User: My minibinder covers a mostly helical surface on a CBS domain-containing protein from Thiotrichales, where hydrophobic side chains lie among lysines and arginines.

Target: MADVSLSVRHYMSNRLATLYERQDIREAVKVFTERNLFGGAVLDNLGNLVGILSVTDCIDVALRSGYHSGWRGTVGERMSRDVRTVDAEDSILDVAKMFMDDHYRRYPVVDDNRVVGVITRLDVLKALRTIGDSGFPV

Starting binder: HETRADFLVSLLEVAGQSVGKNLEFVEIIAKLVLAEVRDNVFTDDELRRIKSQARKVIALLPDTPDGRKVRRVLEAILRQ

Modelled complex:
Amino acid sequence: MADVSLSVRHYMSNRLATLYERQDIREAVKVFTERNLFGGAVLDNLGNLVGILSVTDCIDVALRSGYHSGWRGTVGERMSRDVRTVDAEDSILDVAKMFMDDHYRRYPVVDDNRVVGVITRLDVLKALRTIGDSGFPV
Amino acid sequence: HETRADFLVSLLEVAGQSVGKNLEFVEIIAKLVLAEVRDNVFTDDELRRIKSQARKVIALLPDTPDGRKVRRVLEAILRQ
Repeated sequence: MADVSLSVRHYMSNRLATLYERQDIREAVKVFTERNLFGGAVLDNLGNLVGILSVTDCIDVALRSGYHSGWRGTVGERMSRDVRTVDAEDSILDVAKMFMDDHYRRYPVVDDNRVVGVITRLDVLKALRTIGDSGFPV
Repeated sequence: HETRADFLVSLLEVAGQSVGKNLEFVEIIAKLVLAEVRDNVFTDDELRRIKSQARKVIALLPDTPDGRKVRRVLEAILRQ
């Protein structure tokens, strides 16, 4: 029996940093550049997901630093609090529908209230190609 | 070596193979391909290749309400 998984866990990546609200924004930039990441999930002191910080958010900080070139701030001050997640066991087809209805470029993936990865529209498209090539009925 | 254009063309090929099986699956692929075409830059040749494959899928669609729904999405790709 061919077993083609539809779960997000099978197609997600771990290319999302874990950050904390109180961290200096420059720490986040260092993590993104060293690991070649587009962003990170932001947690509070209890480990709850409270936001998303992207490289674009960090560029905004750099541009607004202005005349003196110093930039300050915490991850919490610059992150987006408008976060939508998917569960690792969600169907890739349901996530595809979310991407059709939303404007998000990616969703953090959670398992048992812990961030375990990230899924993008391109990840979903790769999954759909794999599912379609296998002949698996959807 | 696989470009984004190559990838989108292959997705539309998969969509074409699925027309007789599941039009909802075809519609999902078409909408996400349209989103990729809108969000990225392609050369004229790359866009022509994507559109050519979209036309092949259109030719396979049934004249039913569900088939016309998918056709409208694929036709939006042709207008890009």

How do they fit together?

Model: The binder's first helix lies along target Leu122, Leu125 and Arg129, while its second reaches Lys97, Met100, Arg121 and Leu128. The binder has 80 residues, so any higher number belongs to the target. All structures and binding outcomes here are computed, not measured.

User: The start is our working design. Leu11, in the first helix, touches target Leu125 and Arg129, and loop residue Asn22 hydrogen-bonds to the Val138 backbone. Should Leu11Phe + Asn22Phe be avoided?

Model: Yes, predicted binding drops sharply, and no reliable complex emerges. A ring may crowd position 11, and phenylalanine cannot make asparagine's side-chain hydrogen bond, so either edit could be responsible.

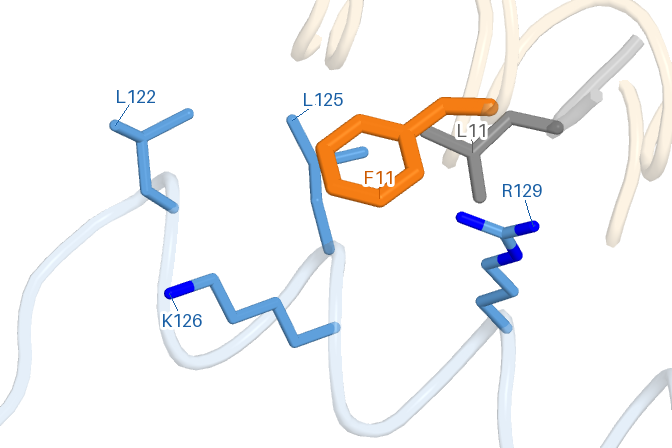
Leu11Phe near target Leu125 and Arg129, with the old side chain gray, the new one orange and target residues blue. Each close-up shows one of several predicted models, with close polar atoms joined by dashes; only those that persist from model to model count as bonds in the text.

User: In the second helix, Ala35 touches target Arg121, while Glu36 forms a salt bridge with it and contacts Leu125. How does Ala35Lys + Glu36Leu stack up against the working design?

Model: Far behind it in the predictions, with no dependable placement. Removing an acid and adding a positive charge beside Arg121 may turn attraction into repulsion.

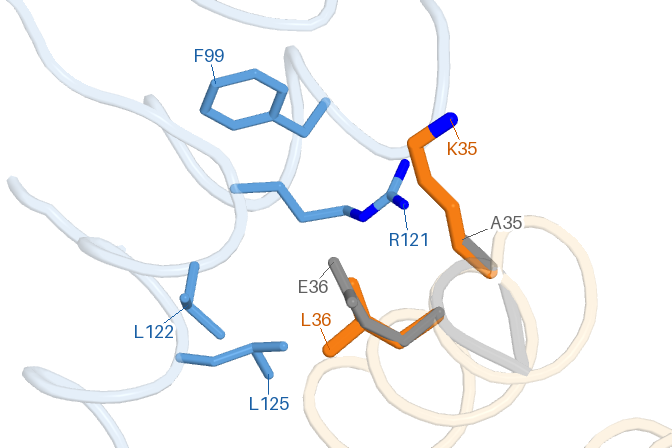
Ala35Lys + Glu36Leu overlaid on the working design's pose, near target Arg121 and Leu125.

User: Binder Leu32 nestles among target Ala96, Phe99, Met100, Arg121 and Leu125. Is Leu32Tyr + Glu36Met, which also replaces the acid facing Arg121, likely to strengthen binding?

Model: No, it is predicted to weaken it greatly, leaving the docking uncertain. Tyrosine may be too large and polar for that patch, and methionine cannot form a salt bridge.

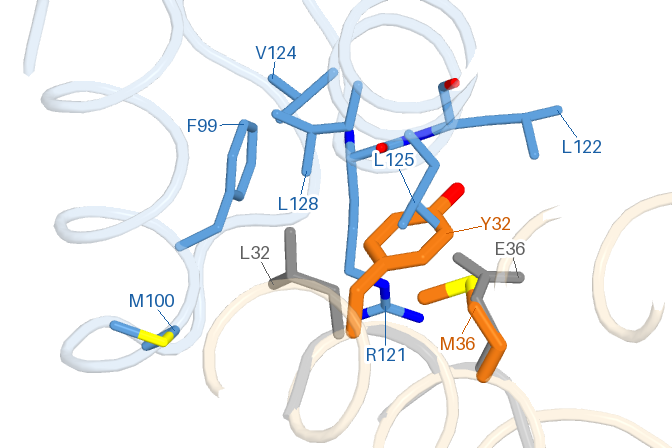
Leu32Tyr + Glu36Met superimposed on the working design's pose, by target Phe99, Met100 and Arg121.

User: Leu11Trp + Glu24Trp replaces the leucine against target Leu125 and a second-helix acid paired with Lys97. Which is expected to bind more tightly, mutant or working design?

Model: The working design, by a wide predicted margin. The mutant finds no convincing fit, perhaps because of the added bulk, the lost charge pair or both.

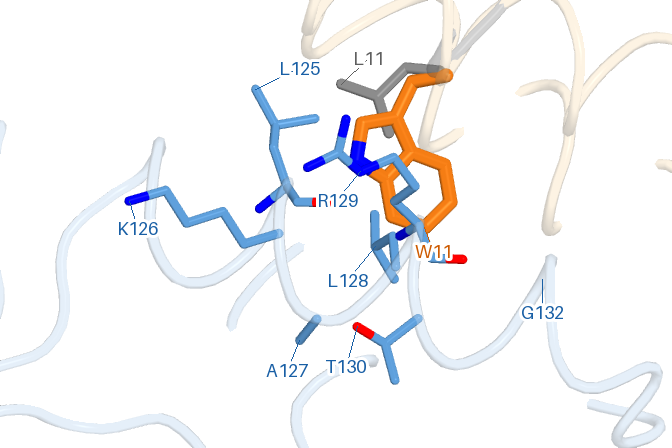
Leu11Trp laid onto the working design's pose, near target Leu125 and Arg129.

User: Phe25, in the second helix, rests on target Leu128, Ile131, Gly132 and Val138, and Ala35 on Arg121. Does Phe25Trp + Ala35Trp bring stronger predicted binding?

Model: No, modelled binding weakens. Trp25 keeps Leu128 but otherwise shifts to Leu93, Ala96, Lys97 and Phe136, while Trp35 touches His103 and Arg121. Binder Ile29 trades Leu128 for Phe136, and Asn22 moves its hydrogen bond to the Pro137 backbone. The larger rings seem to force a less favorable arrangement.

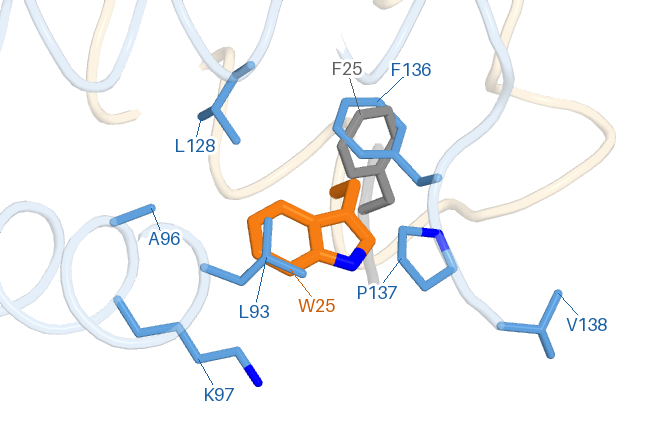
Phe25Trp among target Leu93, Lys97, Leu128 and Phe136.

User: In the first helix, Leu8 only grazes target Leu125, while Leu11 contacts it and Arg129. Should Leu8Met + Leu11Arg be avoided?

Model: Yes, computed binding falls steeply, without a trustworthy pose. A plausible cause is the positive charge introduced beside Arg129.

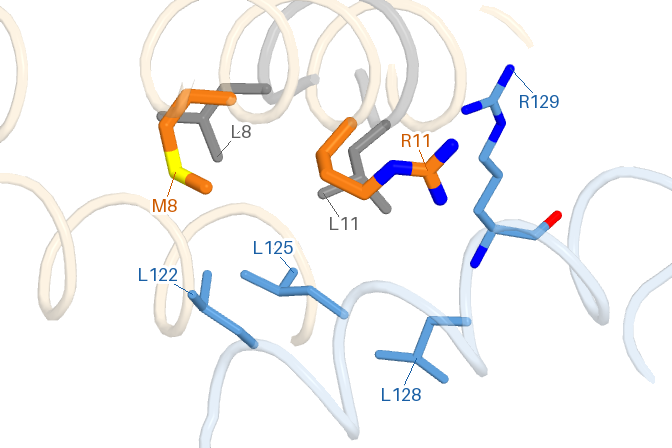
Leu8Met + Leu11Arg beside target Leu125 and Arg129.

User: Binder Phe25 and Ile29, a helical turn apart, both lean on target Leu128. How does Phe25Ile + Ile29Phe compare with the working design?

Model: It is predicted to trail badly, and its placement is unresolved. Both positions stay hydrophobic, which suggests that shape matters here as well as greasiness.

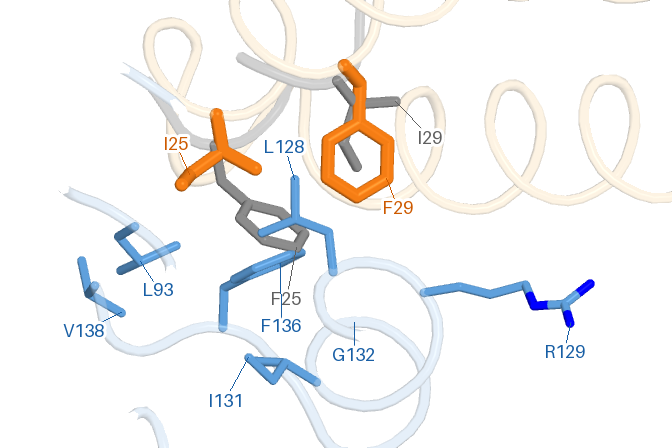
Phe25Ile + Ile29Phe around target Leu128, Ile131 and Gly132.

User: Is Phe25Thr + Ala35Pro likely to strengthen binding? It changes the ring over target Leu128 and the alanine against Arg121.

Model: No, a large loss is predicted, with no clear bound arrangement. Threonine covers much less surface than phenylalanine, and proline may distort the second helix.

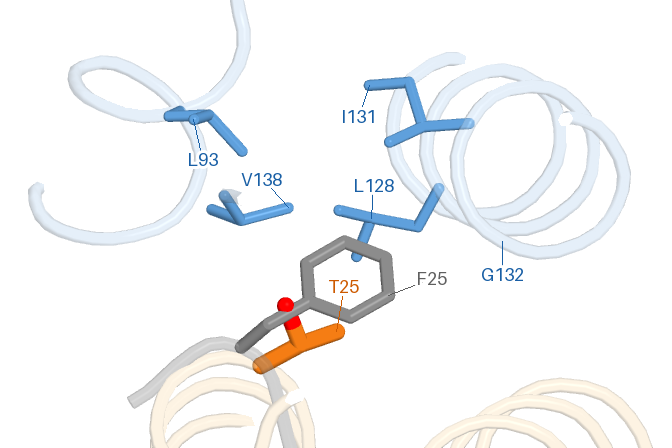
Phe25Thr facing target Leu128, Ile131 and Val138.

User: Binder Glu24 and Glu36 pair with target Lys97 and Arg121, respectively. Which is modelled to bind more tightly, Glu24Trp + Glu36Ala or the working design?

Model: The predictions strongly favor the working design and cannot place the mutant reliably. Losing charge pairs toward both ends of the second helix may leave it unanchored.

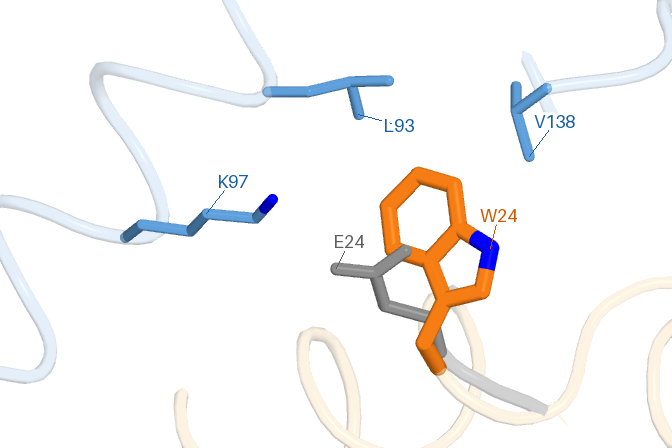
Glu24Trp overlaid on the working design's pose, near target Leu93 and Lys97.

User: Binder Ile28 lies against target Lys97 and Met100, and Leu32 against the patch around Phe99. Does Ile28Thr + Leu32Lys improve predicted binding?

Model: No, computed binding is much weaker, and no credible complex appears. Burying lysine's charge is probably costly, and threonine offers Met100 less nonpolar surface.

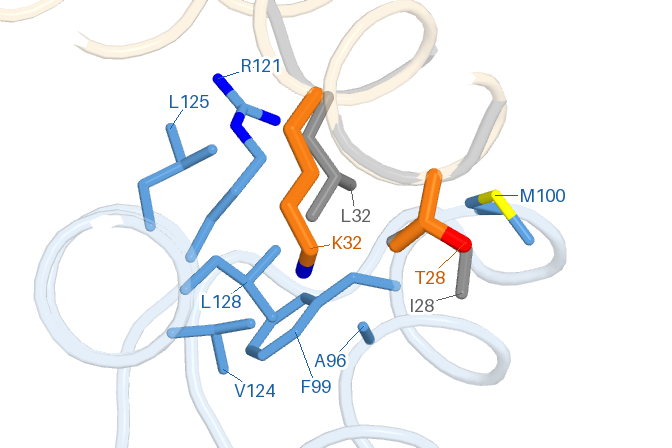
Ile28Thr + Leu32Lys laid onto the working design's pose, by target Phe99, Met100 and Arg121.

User: Should Leu11Met + Glu36Trp be avoided? Both original residues touch target Leu125, and Glu36 also pairs with Arg121.

Model: Yes, predicted binding drops heavily, with the pose left uncertain. Methionine is a mild substitute for leucine, so the lost acid is the likelier cause, though the two edits are not separated.

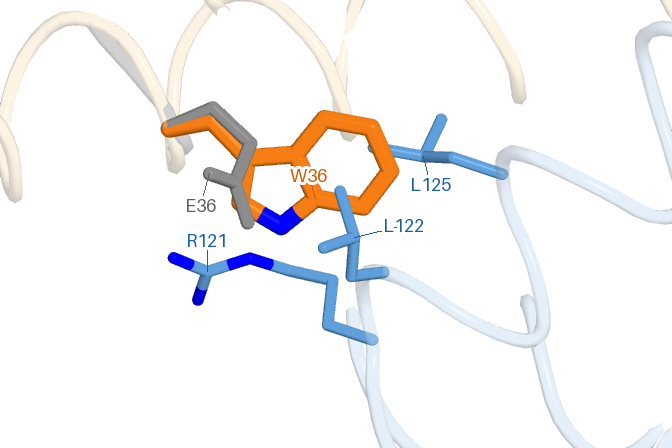
Glu36Trp superimposed on the working design's pose, beside target Arg121 and Leu125.

User: How does Ile29Leu + Glu36Trp stack up, changing that same acid along with the isoleucine on target Leu128?

Model: Far behind the working design in modelled binding, again without a settled pose. Every mutant lacking Glu36 fares poorly, which points to its salt bridge, although each carries another edit.

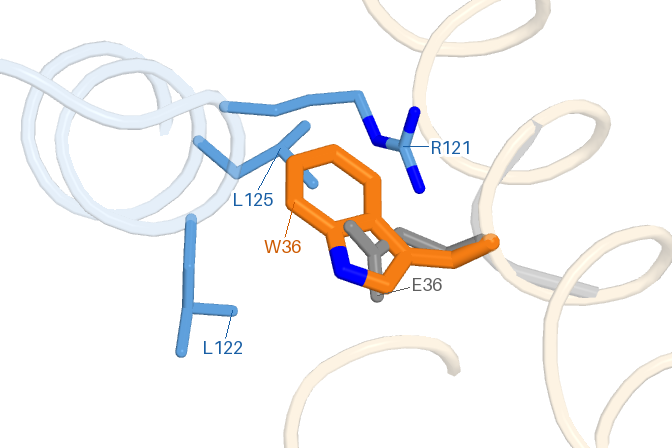
Glu36Trp from this mutant, overlaid on the working design's pose near target Arg121 and Leu122.

User: Arg4, early in the first helix, just brushes target Leu122, and Leu11 meets Leu125 and Arg129. Is Arg4Leu + Leu11Trp likely to strengthen binding?

Model: No, it is expected to weaken it severely, and no firm docking emerges. Tryptophan at position 11 fares badly with different partners, suggesting limited room there.

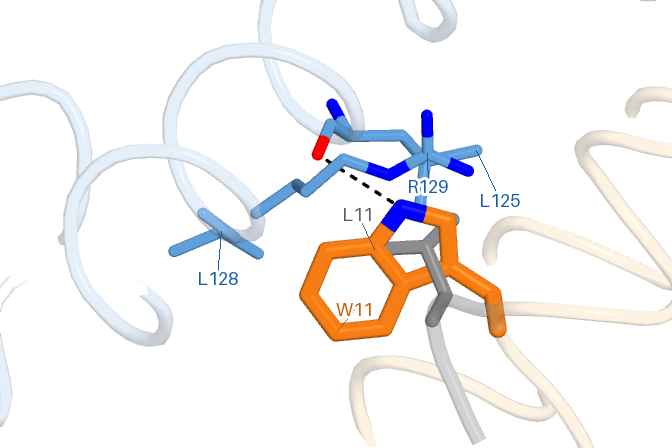
Leu11Trp against target Leu125, Leu128 and Arg129.

User: Arg4Ile + Ile29Thr alters that light touch on target Leu122 and the packing on Leu128. Does the mutant or the working design have the tighter predicted binding?

Model: The working design does. In the model, Ile4 makes no lasting contact and Thr29 only skims Leu125 and Leu128. Binder Asn22 loses its bond to Val138, and Phe25 loses Ile131. A smaller, polar residue at position 29 may loosen the surrounding packing.

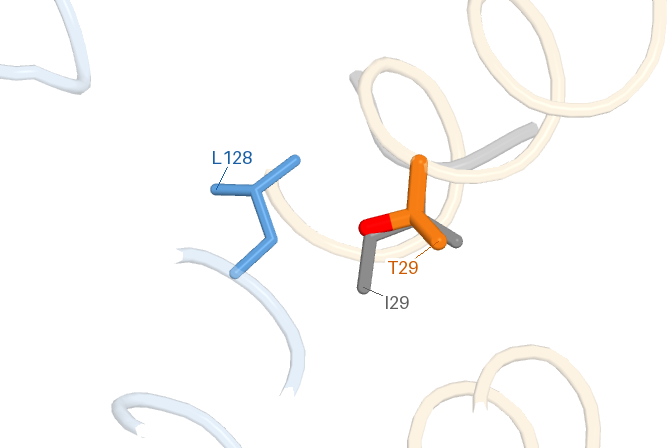
Ile29Thr next to target Leu128.

User: Ser18, in the first helix, has no consistent target contact, whereas Leu11 sits on Leu125 and Arg129. Does Leu11Ser + Ser18Tyr bring stronger predicted binding?

Model: Yes, stronger binding is predicted, and this becomes the working design. Tyr18 lies against Gly132 and Val138 and hydrogen-bonds to the Gly132 backbone. Ser11 hardly reaches its old partners. Binder Val33 gains Leu125, while Phe25 loses Ile131 and Leu32 loses Ala96 and Phe99. Glycine leaves its backbone accessible, which may suit tyrosine's ring and hydroxyl, and serine may relieve crowding, but neither edit can take sole credit.

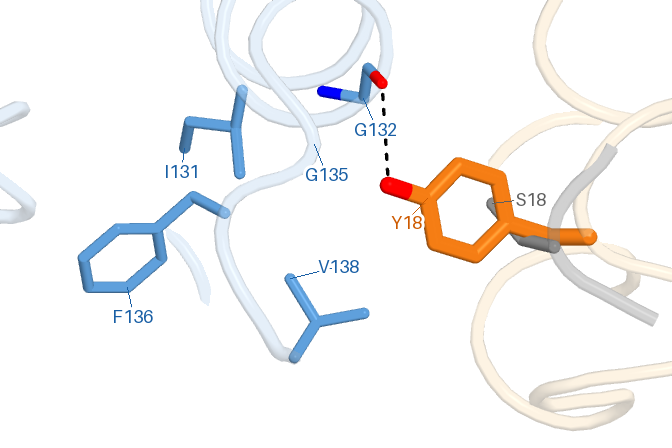
Ser18Tyr near target Gly132 and Val138.

User: In the first helix, Phe7 starts out against target Leu122, Leu125, Lys126 and Arg129, and Ser10 hydrogen-bonds to Arg129. Should Phe7Glu + Ser10Glu be avoided?

Model: No, it boosts predicted binding, and both edits carry forward. Glu7 touches Leu122, forms salt bridges with Lys126 and Arg129, and hydrogen-bonds to Arg129 through its own backbone. Glu10 also pairs with Arg129, and Ser11 gains a hydrogen bond to it. The acids probably complement this positively charged stretch.

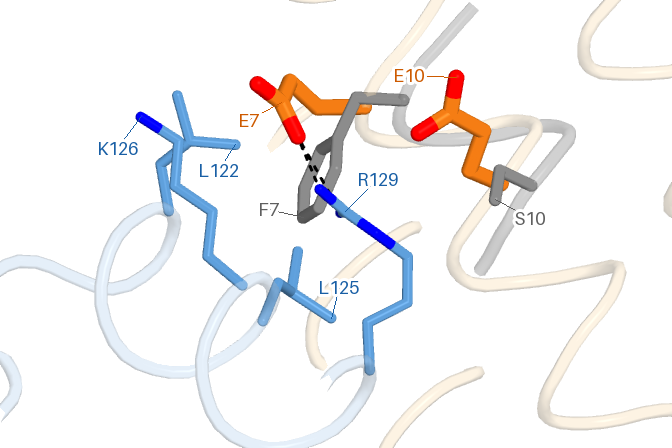
Phe7Glu + Ser10Glu facing target Leu122, Lys126 and Arg129.

User: Binder Val14 touches target Arg129 and Gly132, and Ala35 still meets Arg121. How does Val14Trp + Ala35Gln stack up against the working design?

Model: Behind it in predicted binding. Trp14 adds contact with Leu128 and a hydrogen bond to Asp133, and Gln35 bonds to the Phe99 backbone. However, binder Glu2 loses its salt bridge to Arg129, and Glu7 loses both its Lys126 bridge and its backbone bond to Arg129. Fitting the larger residues may cost more than their new contacts return.

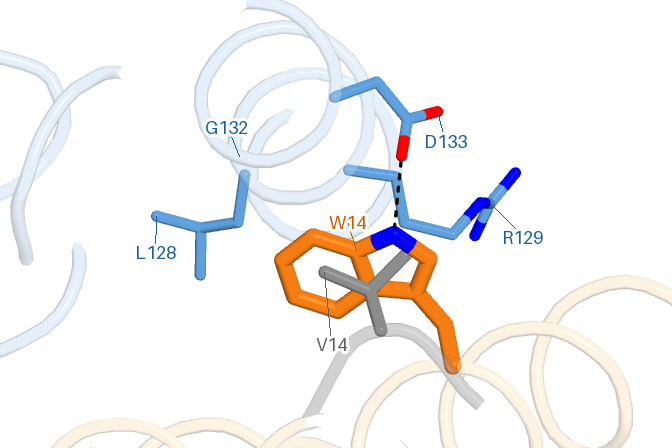
Val14Trp among target Leu128, Arg129, Gly132 and Asp133.

User: Glu7 touches target Leu122 and pairs with Lys126 and Arg129, while Lys31, in the second helix, rests on Met100. Which is expected to bind more tightly, Glu7Val + Lys31Val or the working design?

Model: The mutant is predicted to, so it becomes the working design. Val7 contacts Leu122, Leu125 and Lys126, and Val31 keeps Met100, though the Glu7 salt bridges and Ser11's bond to Arg129 disappear. Compact nonpolar packing may compensate, or removing a lysine may help near this basic surface. The contacts do not settle which.

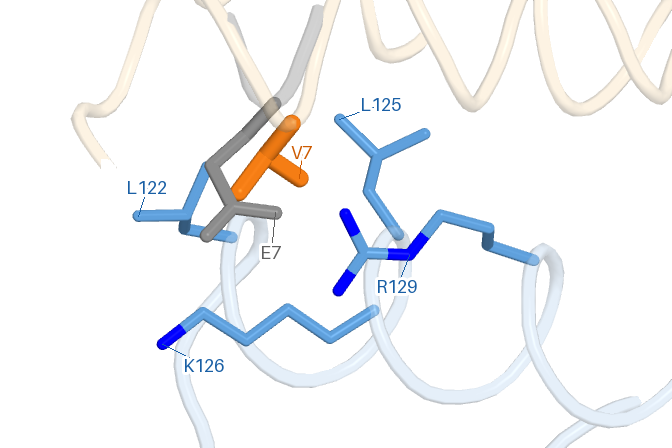
Glu7Val beside target Leu122, Leu125 and Lys126.

User: Glu10 pairs with target Arg129, and binder loop residue Val41 makes no regular contact. Does Glu10Ala + Val41Pro bring stronger predicted binding?

Model: No, computed binding roughly matches the working design, which stays unchanged. Ala10 touches Arg129, and Pro41 makes no persistent contact. The salt bridge may be dispensable, perhaps because binder Glu2 also pairs with that arginine.

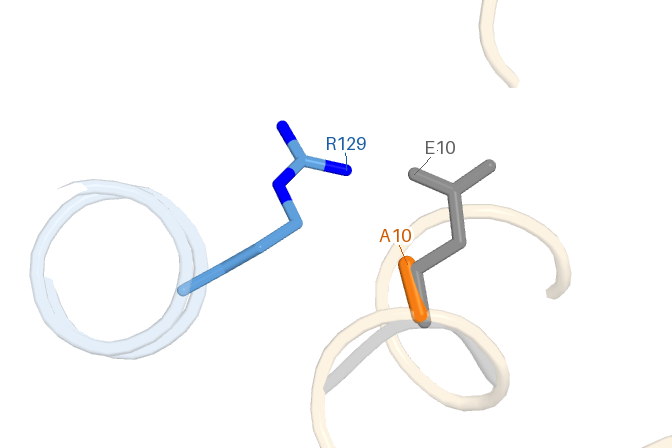
Glu10Ala next to target Arg129.

User: Which design ranks highest overall?

Model: The one carrying Phe7Val + Ser10Glu + Leu11Ser + Ser18Tyr + Lys31Val. It has a confidently modelled interface and is predicted to bind far better than the start.

Its sequence: HETRADVLVESLEVAGQYVGKNLEFVEIIAVLVLAEVRDNVFTDDELRRIKSQARKVIALLPDTPDGRKVRRVLEAILRQ

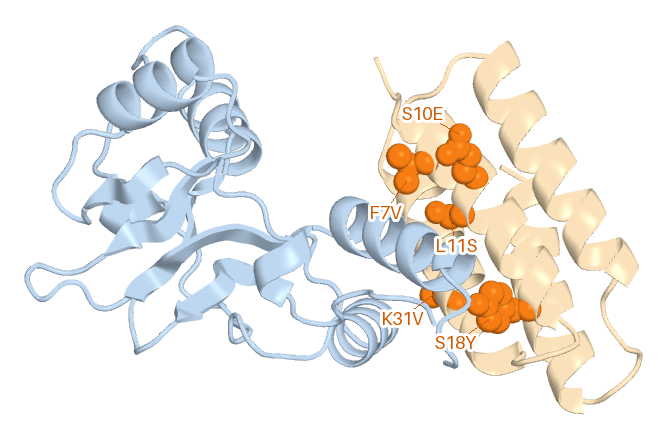
The whole final complex, with the target pale blue, the binder pale orange and side chains that differ from the start as orange spheres.

User: What does this target want from a binder?

Model: The predictions favor a closely fitted hydrophobic center bordered by acids. On the binder's second helix, Phe25 and Ile29 cover target Leu128, Ile28 and Val31 meet Met100, and Leu32 and Val33 meet Leu125. Around them, Glu24 pairs with Lys97, Glu36 with Arg121, and Asp39 with Arg105 and Arg121.

On the first helix, they favor compact valines at positions 7 and 14, a small serine at 11, and a tyrosine at 18 reaching target Gly132 and Val138. Binder Glu2 and Glu10 complement Arg129, though the acid at 10 appears optional.

They disfavor bulky or positive residues at 11, replacing Glu36, reshaping Phe25 or Ile29, putting polar groups at 28 or 32, enlarging Val14, and exchanging Ala35 for larger residues or proline. Because every mutant pairs two edits, these preferences for individual positions remain inferences.